# Fitting a nanobody to the strands of YqfC

The site on the sporulation protein YqfC from a Syntrophomonadaceae bacterium posed a problem of mixed chemistry. Its strands and loops set isoleucines and a tyrosine among polar side chains and backbone groups. A binder had to cover the greasy surface without stranding those polar groups away from water or hydrogen-bond partners.

Target sequence: MPRNPGDKIEKLMGDMLDLPKDLVLELPRLIIIGNKELYLQNHKGIIDYSHELIRINLVRGYLEVQGESLQIRTIIPDEITIAGKISGVKFIE

Starting nanobody (VHH): DVQLVESGGGLVQPGGSLRLSCAASESISSIDIMAWYRQGPGEQRELVAVIQPDDKPVYADSVKGRFTISRDNAKNMVYLLMSNLRPEDTAVYYCNRDTREPWGQGTQVTVSS

The predicted pose of the binder on its target:
């Protein structure tokens, strides 16, 4: 089989993505279902809440969720669920 | 599991004030997220105020400057001080920890002239 430079790049990226498990567990994880629901894991608390803008602390910086009719449906120590019409999501450091 | 009982609701005129109380059956941990929600007729339950582990409160825009959430860990109590009440604040108010079921019966707040 012919070797190509892509194989070396793929291995290097795999090694770079093999982060320590304890660091991966502390990273925020974001799941968005359409433009209607957003699940954020490993948050560091709520900064601001309105029906148009929600800001949530992260281990570094914060998450900004923009939209209309936004509501926080669930809040637990390691997960926040936001529902509504989501128009933008930004990670800000 | 913590049991939460809401009280302090009632009928009040616009511009009036009420203090809602939430009695917890066990100690409220410093890591708990305590919150007040409300549900108006035909509406979904919405977050009104939350007090987080660093005691920093966050409020919905509709109540900022009028409502104050606080807690007294020595008494296992969470409070919502409501001032300058408006007819739009009419709802059943619920206290909750970490958005956990079951929800209590709530306390009715009615603001009418």
């Amino acid at each position: 089989m012919p070797r190509n430079p892509g194989d070396k790049i793929e291995k290097l990226m795999g090694d770079m993505l093999d982060l320590p498990k304890d660091l991966v567990l502390e990273l925020p994880r974001l799941i968005i279902i359409g433009n209607k629901e957003l699940y954020l894991q490993n948050h560091k608390g709520i900064i601001d809440y309105s029906h148009e803008l929600i800001r949530i602390n992260l281990v570094r910086g914060y998450l900004e969720v923009q939209g209309e009719s936004l509501q926080i449906r669930t809040i637990i120590p390691d997960e926040i669920t936001i529902a509504g019409k989501i128009s933008g999501v930004k990670f800000i450091e | 599991d913590v049991q939460l009982v809401e009280s302090g609701g009632g009928l009040v005129q616009p511009g009036g004030s009420l203090r809602l109380s939430c009695a917890a059956s066990e100690s409220i941990s410093s890591i708990d997220i305590m919150a007040w929600y409300r549900q108006g007729p035909g509406e979904q339950r919405e977050l009104v105020a939350v007090i987080q582990p660093d005691d920093k409160p966050v409020y919905a825009d509709s109540v900022k400057g009028r409502f104050t959430i606080s807690r007294d860990n020595a008494k296992n109590m969470v409070y919502l001080l409501m001032s300058n009440l408006r007819p739009e604040d009419t709802a059943v108010y619920y206290c909750n920890r970490d958005t956990r079921e079951p929800w209590g019966q709530g306390t009715q707040v009615t603001v009418s002239s």

All structures and effects described here are a model's predictions, plausible but unverified by experiment. Numbering is sequential along each chain, not by antibody convention. Each mutant was made from and compared with the baseline, the best nanobody up to that point.

## 1. p.Val58Tyr/p.Tyr59Met

In the binder's CDR2, Val58 lay against target Ile46, Ile47 and Asp48, while Tyr59 grazed target Tyr49. The predicted consequence for complex formation was a large loss. No reliable pose emerged. Tyrosine may have been too bulky for valine's place, though either change could have been responsible.

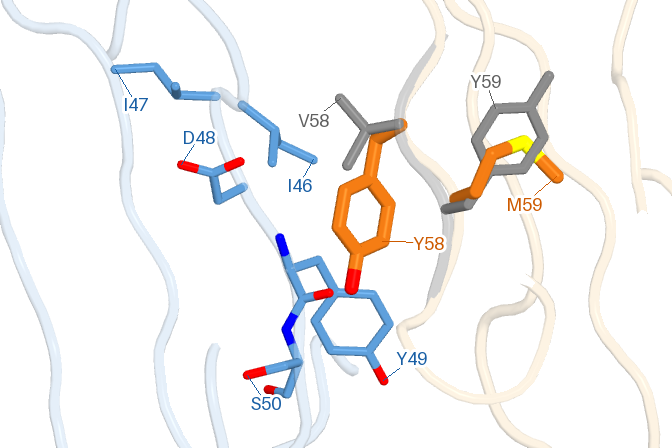
The p.Val58Tyr/p.Tyr59Met changes on the baseline pose, with old side chains gray, new ones orange and target Ile46 to Ser50 blue. The close-ups each come from a single predicted structure, whose polar contacts are dashed; the discussion ignores those that don't recur across predictions.

## 2. p.Gln52Met/p.Thr99Tyr

Gln52 in CDR2 contacted target Gly45 and Ile46, hydrogen-bonding to the latter's backbone. Thr99 in CDR3 touched target Thr74 and bonded to the Ile75 backbone. The mutant's predicted affinity decreased. Its placement was uncertain, but both changes plausibly disturbed hydrogen bonds.

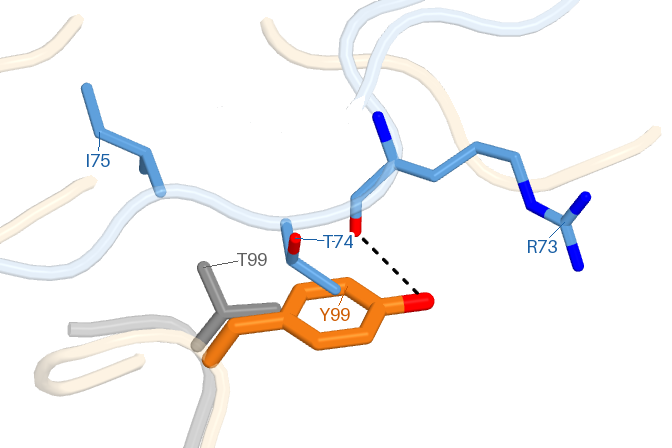
The p.Thr99Tyr change beside target Arg73, Thr74 and Ile75.

## 3. p.Val58Thr/p.Asp98Asn

Binder Val58 covered target Ile46 to Asp48, and Asp98 in CDR3 rested on target Ile76. In the model, the pair left the nanobody worse at binding. No dependable contacts were found. Both replacements roughly preserved shape, suggesting that polarity or charge mattered.

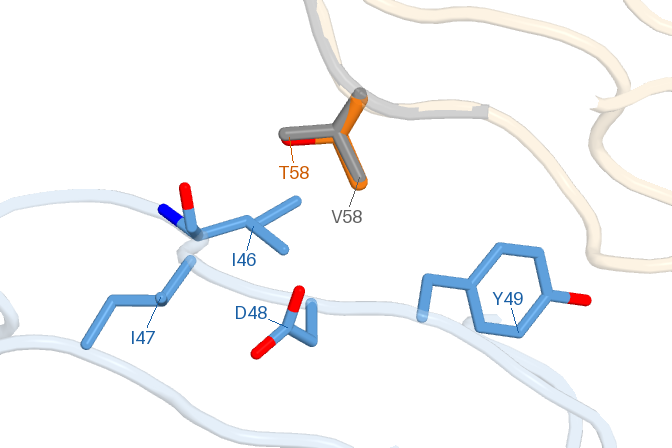
The p.Val58Thr change on the baseline pose, near target Ile46 to Tyr49.

## 4. p.Asp98Met

Binder Asp98, which leaned on target Ile76, was changed alone. The result was a probable impairment of binding. Methionine might seem a natural partner for isoleucine, and without a credible pose the loss went unexplained.

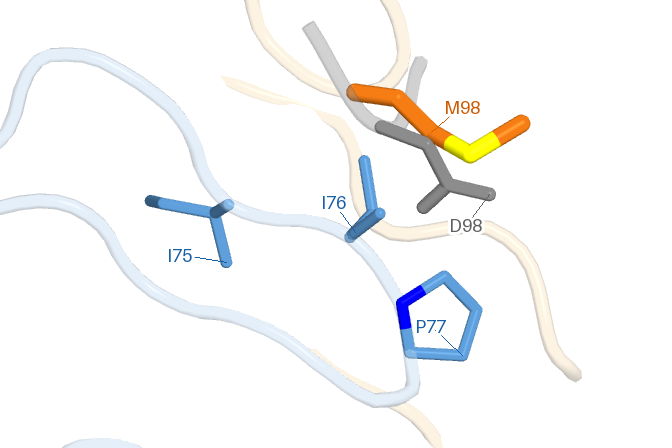
The p.Asp98Met change beside target Ile75, Ile76 and Pro77.

## 5. p.Val58Pro/p.Thr99Trp

Binder Val58 met target Ile46 to Asp48, and Thr99 met target Thr74 and Ile75. Predicted recognition was far poorer than in the baseline. The model settled on no clear complex. Proline could have distorted the binder's backbone, or tryptophan could have crowded the interface.

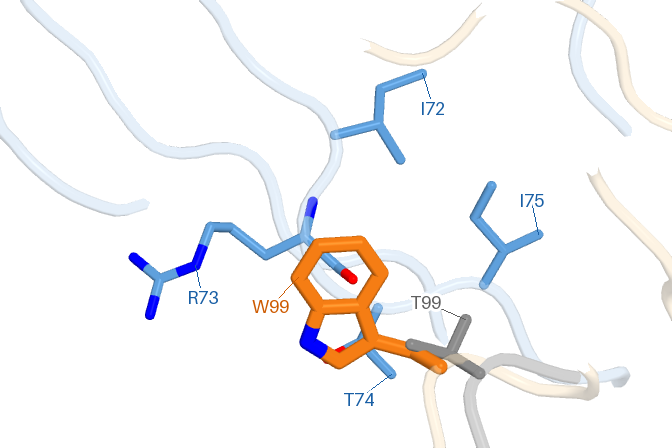
The p.Thr99Trp change near target Ile72 to Ile75.

## 6. p.Val58Phe/p.Thr99Gly

The same binder positions changed, gaining a ring beside target Ile46 and shedding the side chain beside target Thr74. The modelled grip loosened greatly. The geometry was unresolved, although another loss with an aromatic at binder position 58 hinted at limited room.

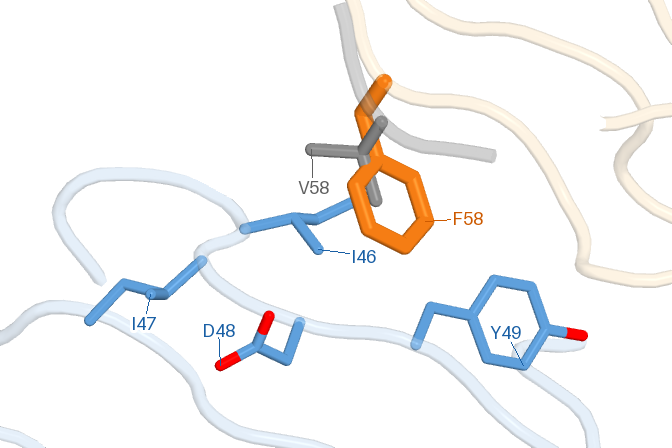
The p.Val58Phe change near target Ile46 to Tyr49.

## 7. p.Asp98Phe/p.Thr99Tyr

Aromatics replaced the CDR3 pair that lay along target Thr74 to Ile76. The computed effect on complex formation was a large loss. No trustworthy arrangement was found; perhaps adjacent rings kept the loop from approaching the strand.

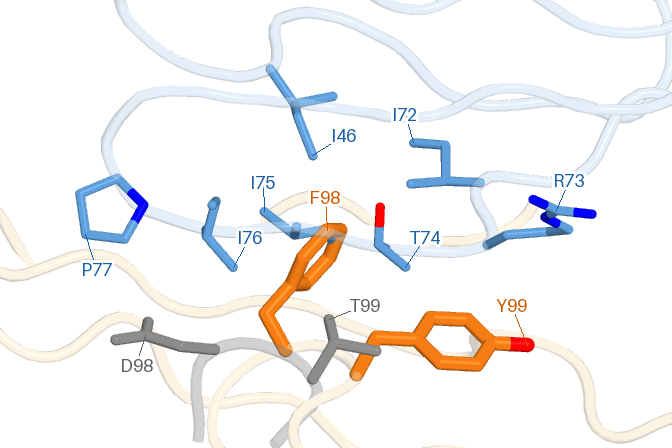
The p.Asp98Phe/p.Thr99Tyr changes on the baseline pose, with target Ile46 and Ile72 to Pro77.

## 8. p.Ile31Ser

Ile31 in CDR1 had no lasting contact with the target. With serine there, predicted affinity increased, and this mutant became the baseline.

Ser31 made no steady contact either. However, binder Thr99 gained a backbone-to-backbone hydrogen bond with target Ile75, and binder Arg100 settled against target Ile76. The benefit was presumably indirect, with a smaller, polar residue in CDR1 letting CDR3 sit differently.

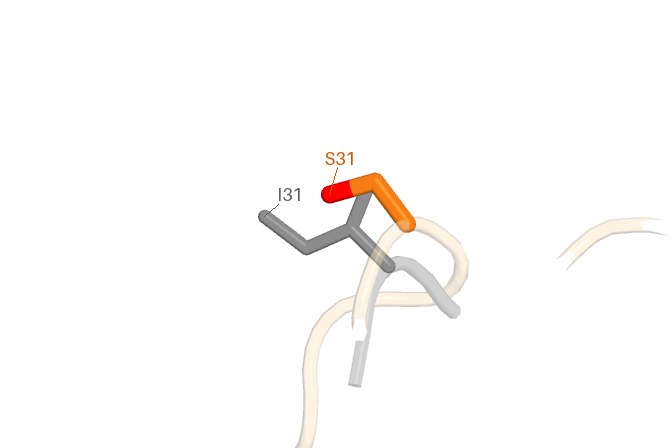
The p.Ile31Ser change, with no target residue close enough to draw.

## 9. p.Asp54Asn/p.Thr99Gly

Asp54 in CDR2 made no steady contact, whereas binder Thr99 touched target Thr74 and hydrogen-bonded to Ile75. In the model, these changes left the nanobody worse at binding.

Asn54 remained unengaged, and Gly99 only brushed target Ile75 and Ile76. Binder Ile33, Gln44 and Leu47 gained interactions, but binder Val58 left target Tyr49, and binder Asp98 and Arg100 left target Ile76. The losses apparently outweighed the gains.

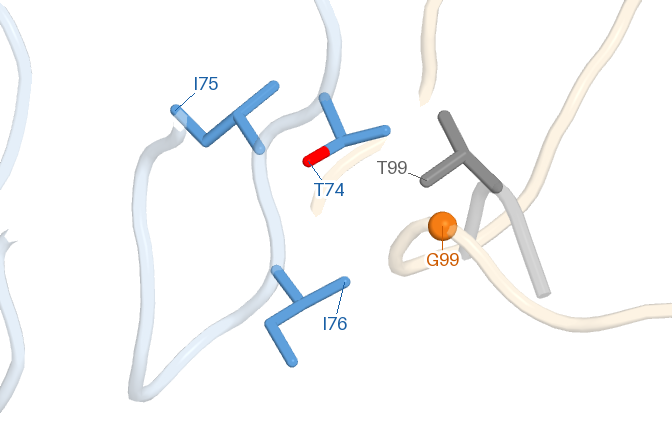
The p.Thr99Gly change beside target Thr74, Ile75 and Ile76.

## 10. p.Pro57Ile/p.Thr99Gly

Pro57 in CDR2 had no persistent target contact, and binder Thr99 still held target Thr74 and Ile75. The prediction was a large improvement in binding, and both changes joined Ser31 in the baseline.

Ile57 made no steady contact, and Gly99 again skimmed target Ile75 and Ile76. Binder Asp98 and Arg100 lost target Ile76, while binder Ile33 reached target Pro77. This time, framework Tyr37 also met target Thr74 and hydrogen-bonded to the Ile75 backbone, much as Thr99 had.

Glycine may have made room for Tyr37, but it had also appeared in mutants 6 and 9, which both lost. Replacing the rigid proline perhaps allowed the new fit, although neither change was tested alone.

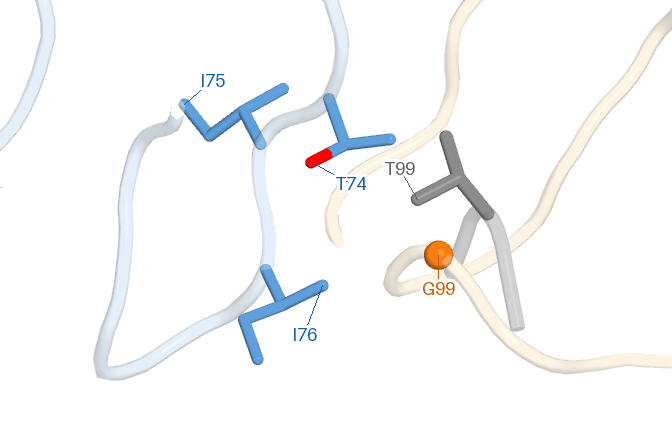
The p.Thr99Gly change with target Thr74 to Ile76.

## 11. p.Val50Tyr

Val50 in CDR2 lightly touched target Ile46 and Ile75. Predicted recognition was far poorer than in the baseline.

Tyr50 pressed against both isoleucines and hydrogen-bonded to the Ile46 backbone. Yet binder Ile33 lost target Ile75, and binder Gln52 no longer nestled against target Gly45 and Ile46. The ring probably won its contacts by displacing its neighbors.

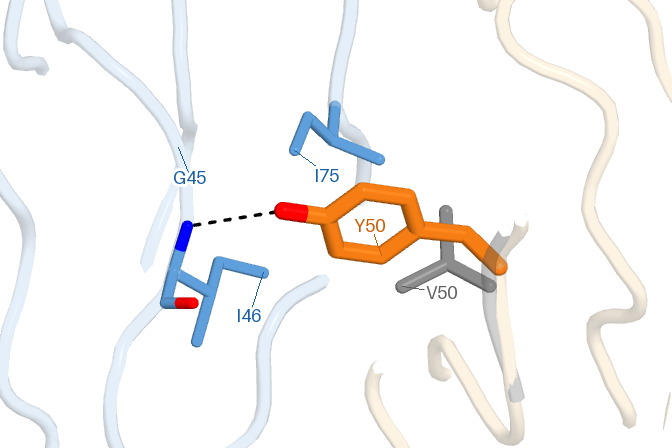
The p.Val50Tyr change among target Gly45, Ile46 and Ile75.

## 12. p.Gln52Arg

Binder Gln52 lay over target Gly45 and Ile46, bonded to the backbone. With arginine, the predicted grip loosened sharply. No convincing pose remained; the longer, charged side chain may have overshot the backbone partner.

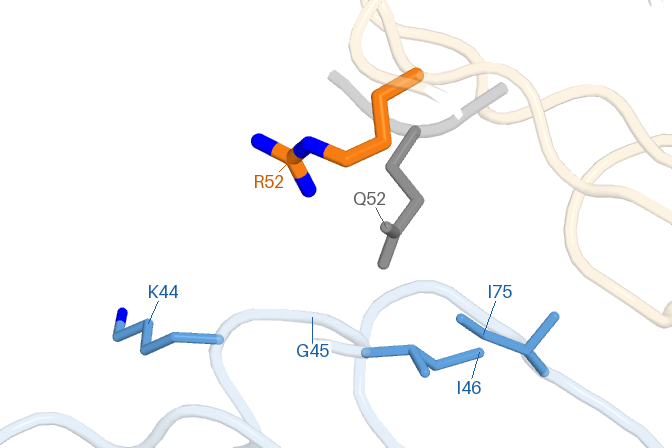
The p.Gln52Arg change on the baseline pose, near target Lys44, Gly45, Ile46 and Ile75.

## 13. p.Ile33Val/p.Asp98Glu

Ile33 in CDR1 spanned target Ile75 to Pro77, and binder Asp98 now touched that proline too. The expected consequence for complex formation was a large loss.

Glu98 kept its contact, but Val33 had no steady partner, and binder Asp61 lost its backbone hydrogen bond with target Tyr49. Valine's shorter reach was the likelier cause, though the pairing left that unproven.

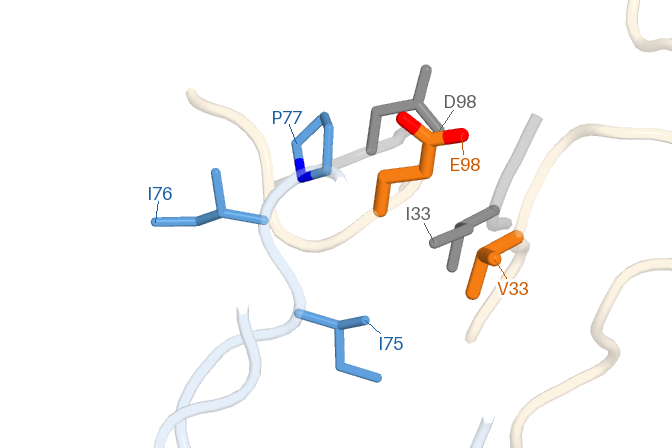
The p.Ile33Val/p.Asp98Glu changes beside target Ile75, Ile76 and Pro77.

## 14. p.Tyr59Trp/p.Asp98Leu

Binder Tyr59 made glancing contact with target Tyr49, and Asp98 rested on target Pro77. The mutant's computed affinity decreased steeply. The complex was too uncertain to explain why, but the result echoed earlier losses with hydrophobic residues at binder position 98.

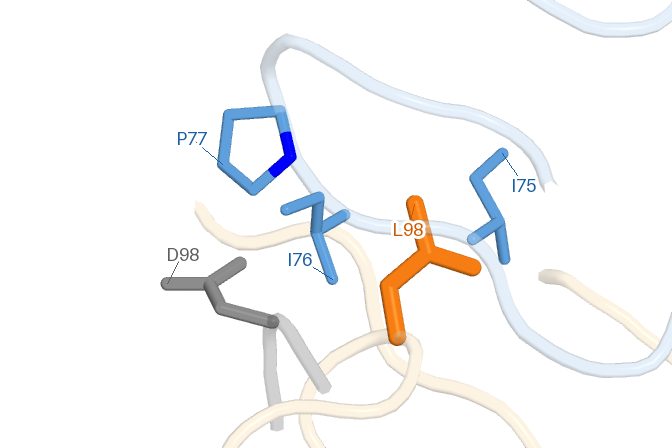
The p.Asp98Leu change on the baseline pose, near target Ile75 to Pro77.

## 15. p.Val50Leu/p.Gly99Arg

Binder Val50 grazed target Ile46 and Ile75, and Gly99 skimmed target Ile75 and Ile76. In the model, enlarging both left the nanobody far worse at binding. It could not be placed reliably, and crowding at either position was plausible.

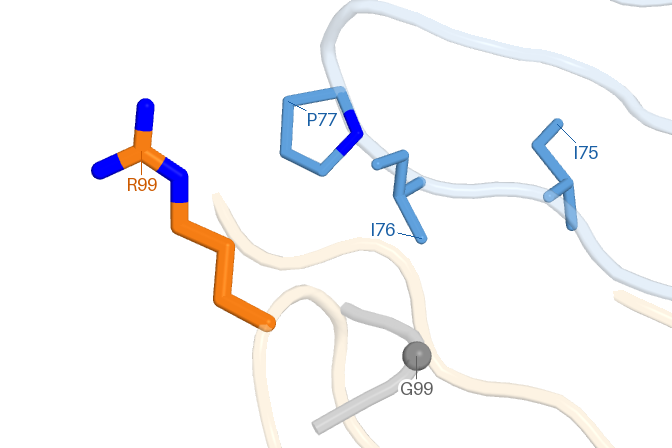
The p.Gly99Arg change on the baseline pose, near target Ile75 to Pro77.

## 16. p.Gln52Asp

Aspartate replaced the binder glutamine that bonded to the backbone of target Ile46. The prediction was a severe impairment of binding, with no settled pose. Together with the arginine result, this suggested that the position needed glutamine's length and neutral amide.

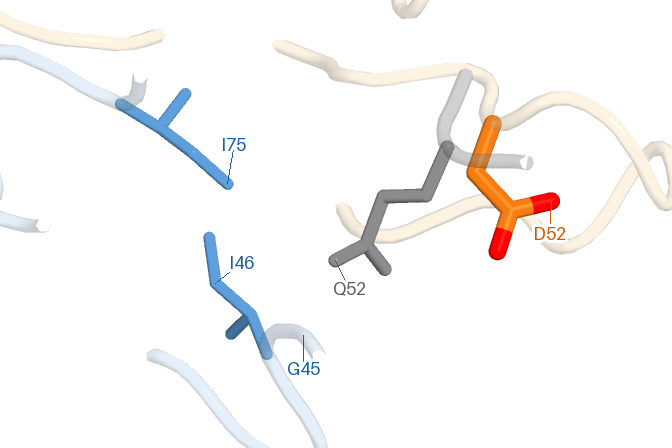
The p.Gln52Asp change on the baseline pose, near target Gly45, Ile46 and Ile75.

## What the predictions favored

The best design was mutant 10, carrying p.Ile31Ser/p.Pro57Ile/p.Thr99Gly. It was predicted to bind far better than the start, with moderate confidence in its interface.

Final sequence: DVQLVESGGGLVQPGGSLRLSCAASESISSSDIMAWYRQGPGEQRELVAVIQPDDKIVYADSVKGRFTISRDNAKNMVYLLMSNLRPEDTAVYYCNRDGREPWGQGTQVTVSS

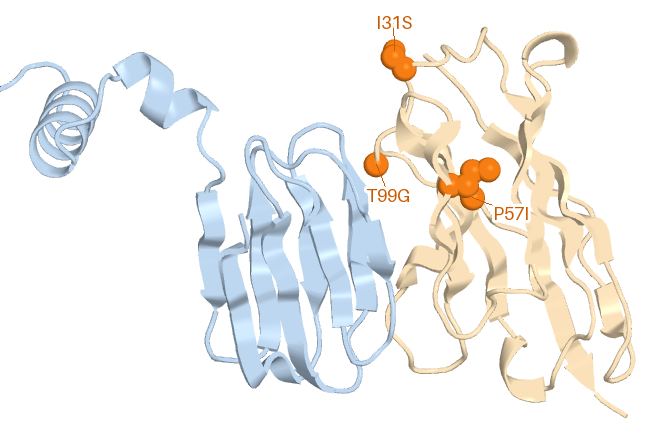
The final complex, with the target pale blue, the binder pale orange and side chains differing from the start as orange spheres.

The predictions favored hydrophobic cover combined with hydrogen bonds to the target's backbone. Binder Ile33 covered target Ile75 to Pro77, while binder Leu47, Val58 and Ala60 gathered around target Tyr49. Binder Tyr37, Leu47, Gln52 and Asp61 bonded to the backbone at target Ile75, Ile72, Ile46 and Tyr49, respectively. Framework Gln44 and Glu46 added hydrogen bonds to target Arg73 and Gln71.

On the binder, the model preferred a full-length isoleucine at 33, compact valines at 50 and 58, a neutral amide at 52 and aspartate at 98, though the evidence at 33 and 58 came only from paired changes. It disfavored bulk at 50, either charge at 52, and every mutant with a hydrophobic residue at 98 or a large one at 99. The favored changes themselves scarcely contacted the target: serine at 31, and isoleucine at 57 paired with glycine at 99, seemed to help other residues fit.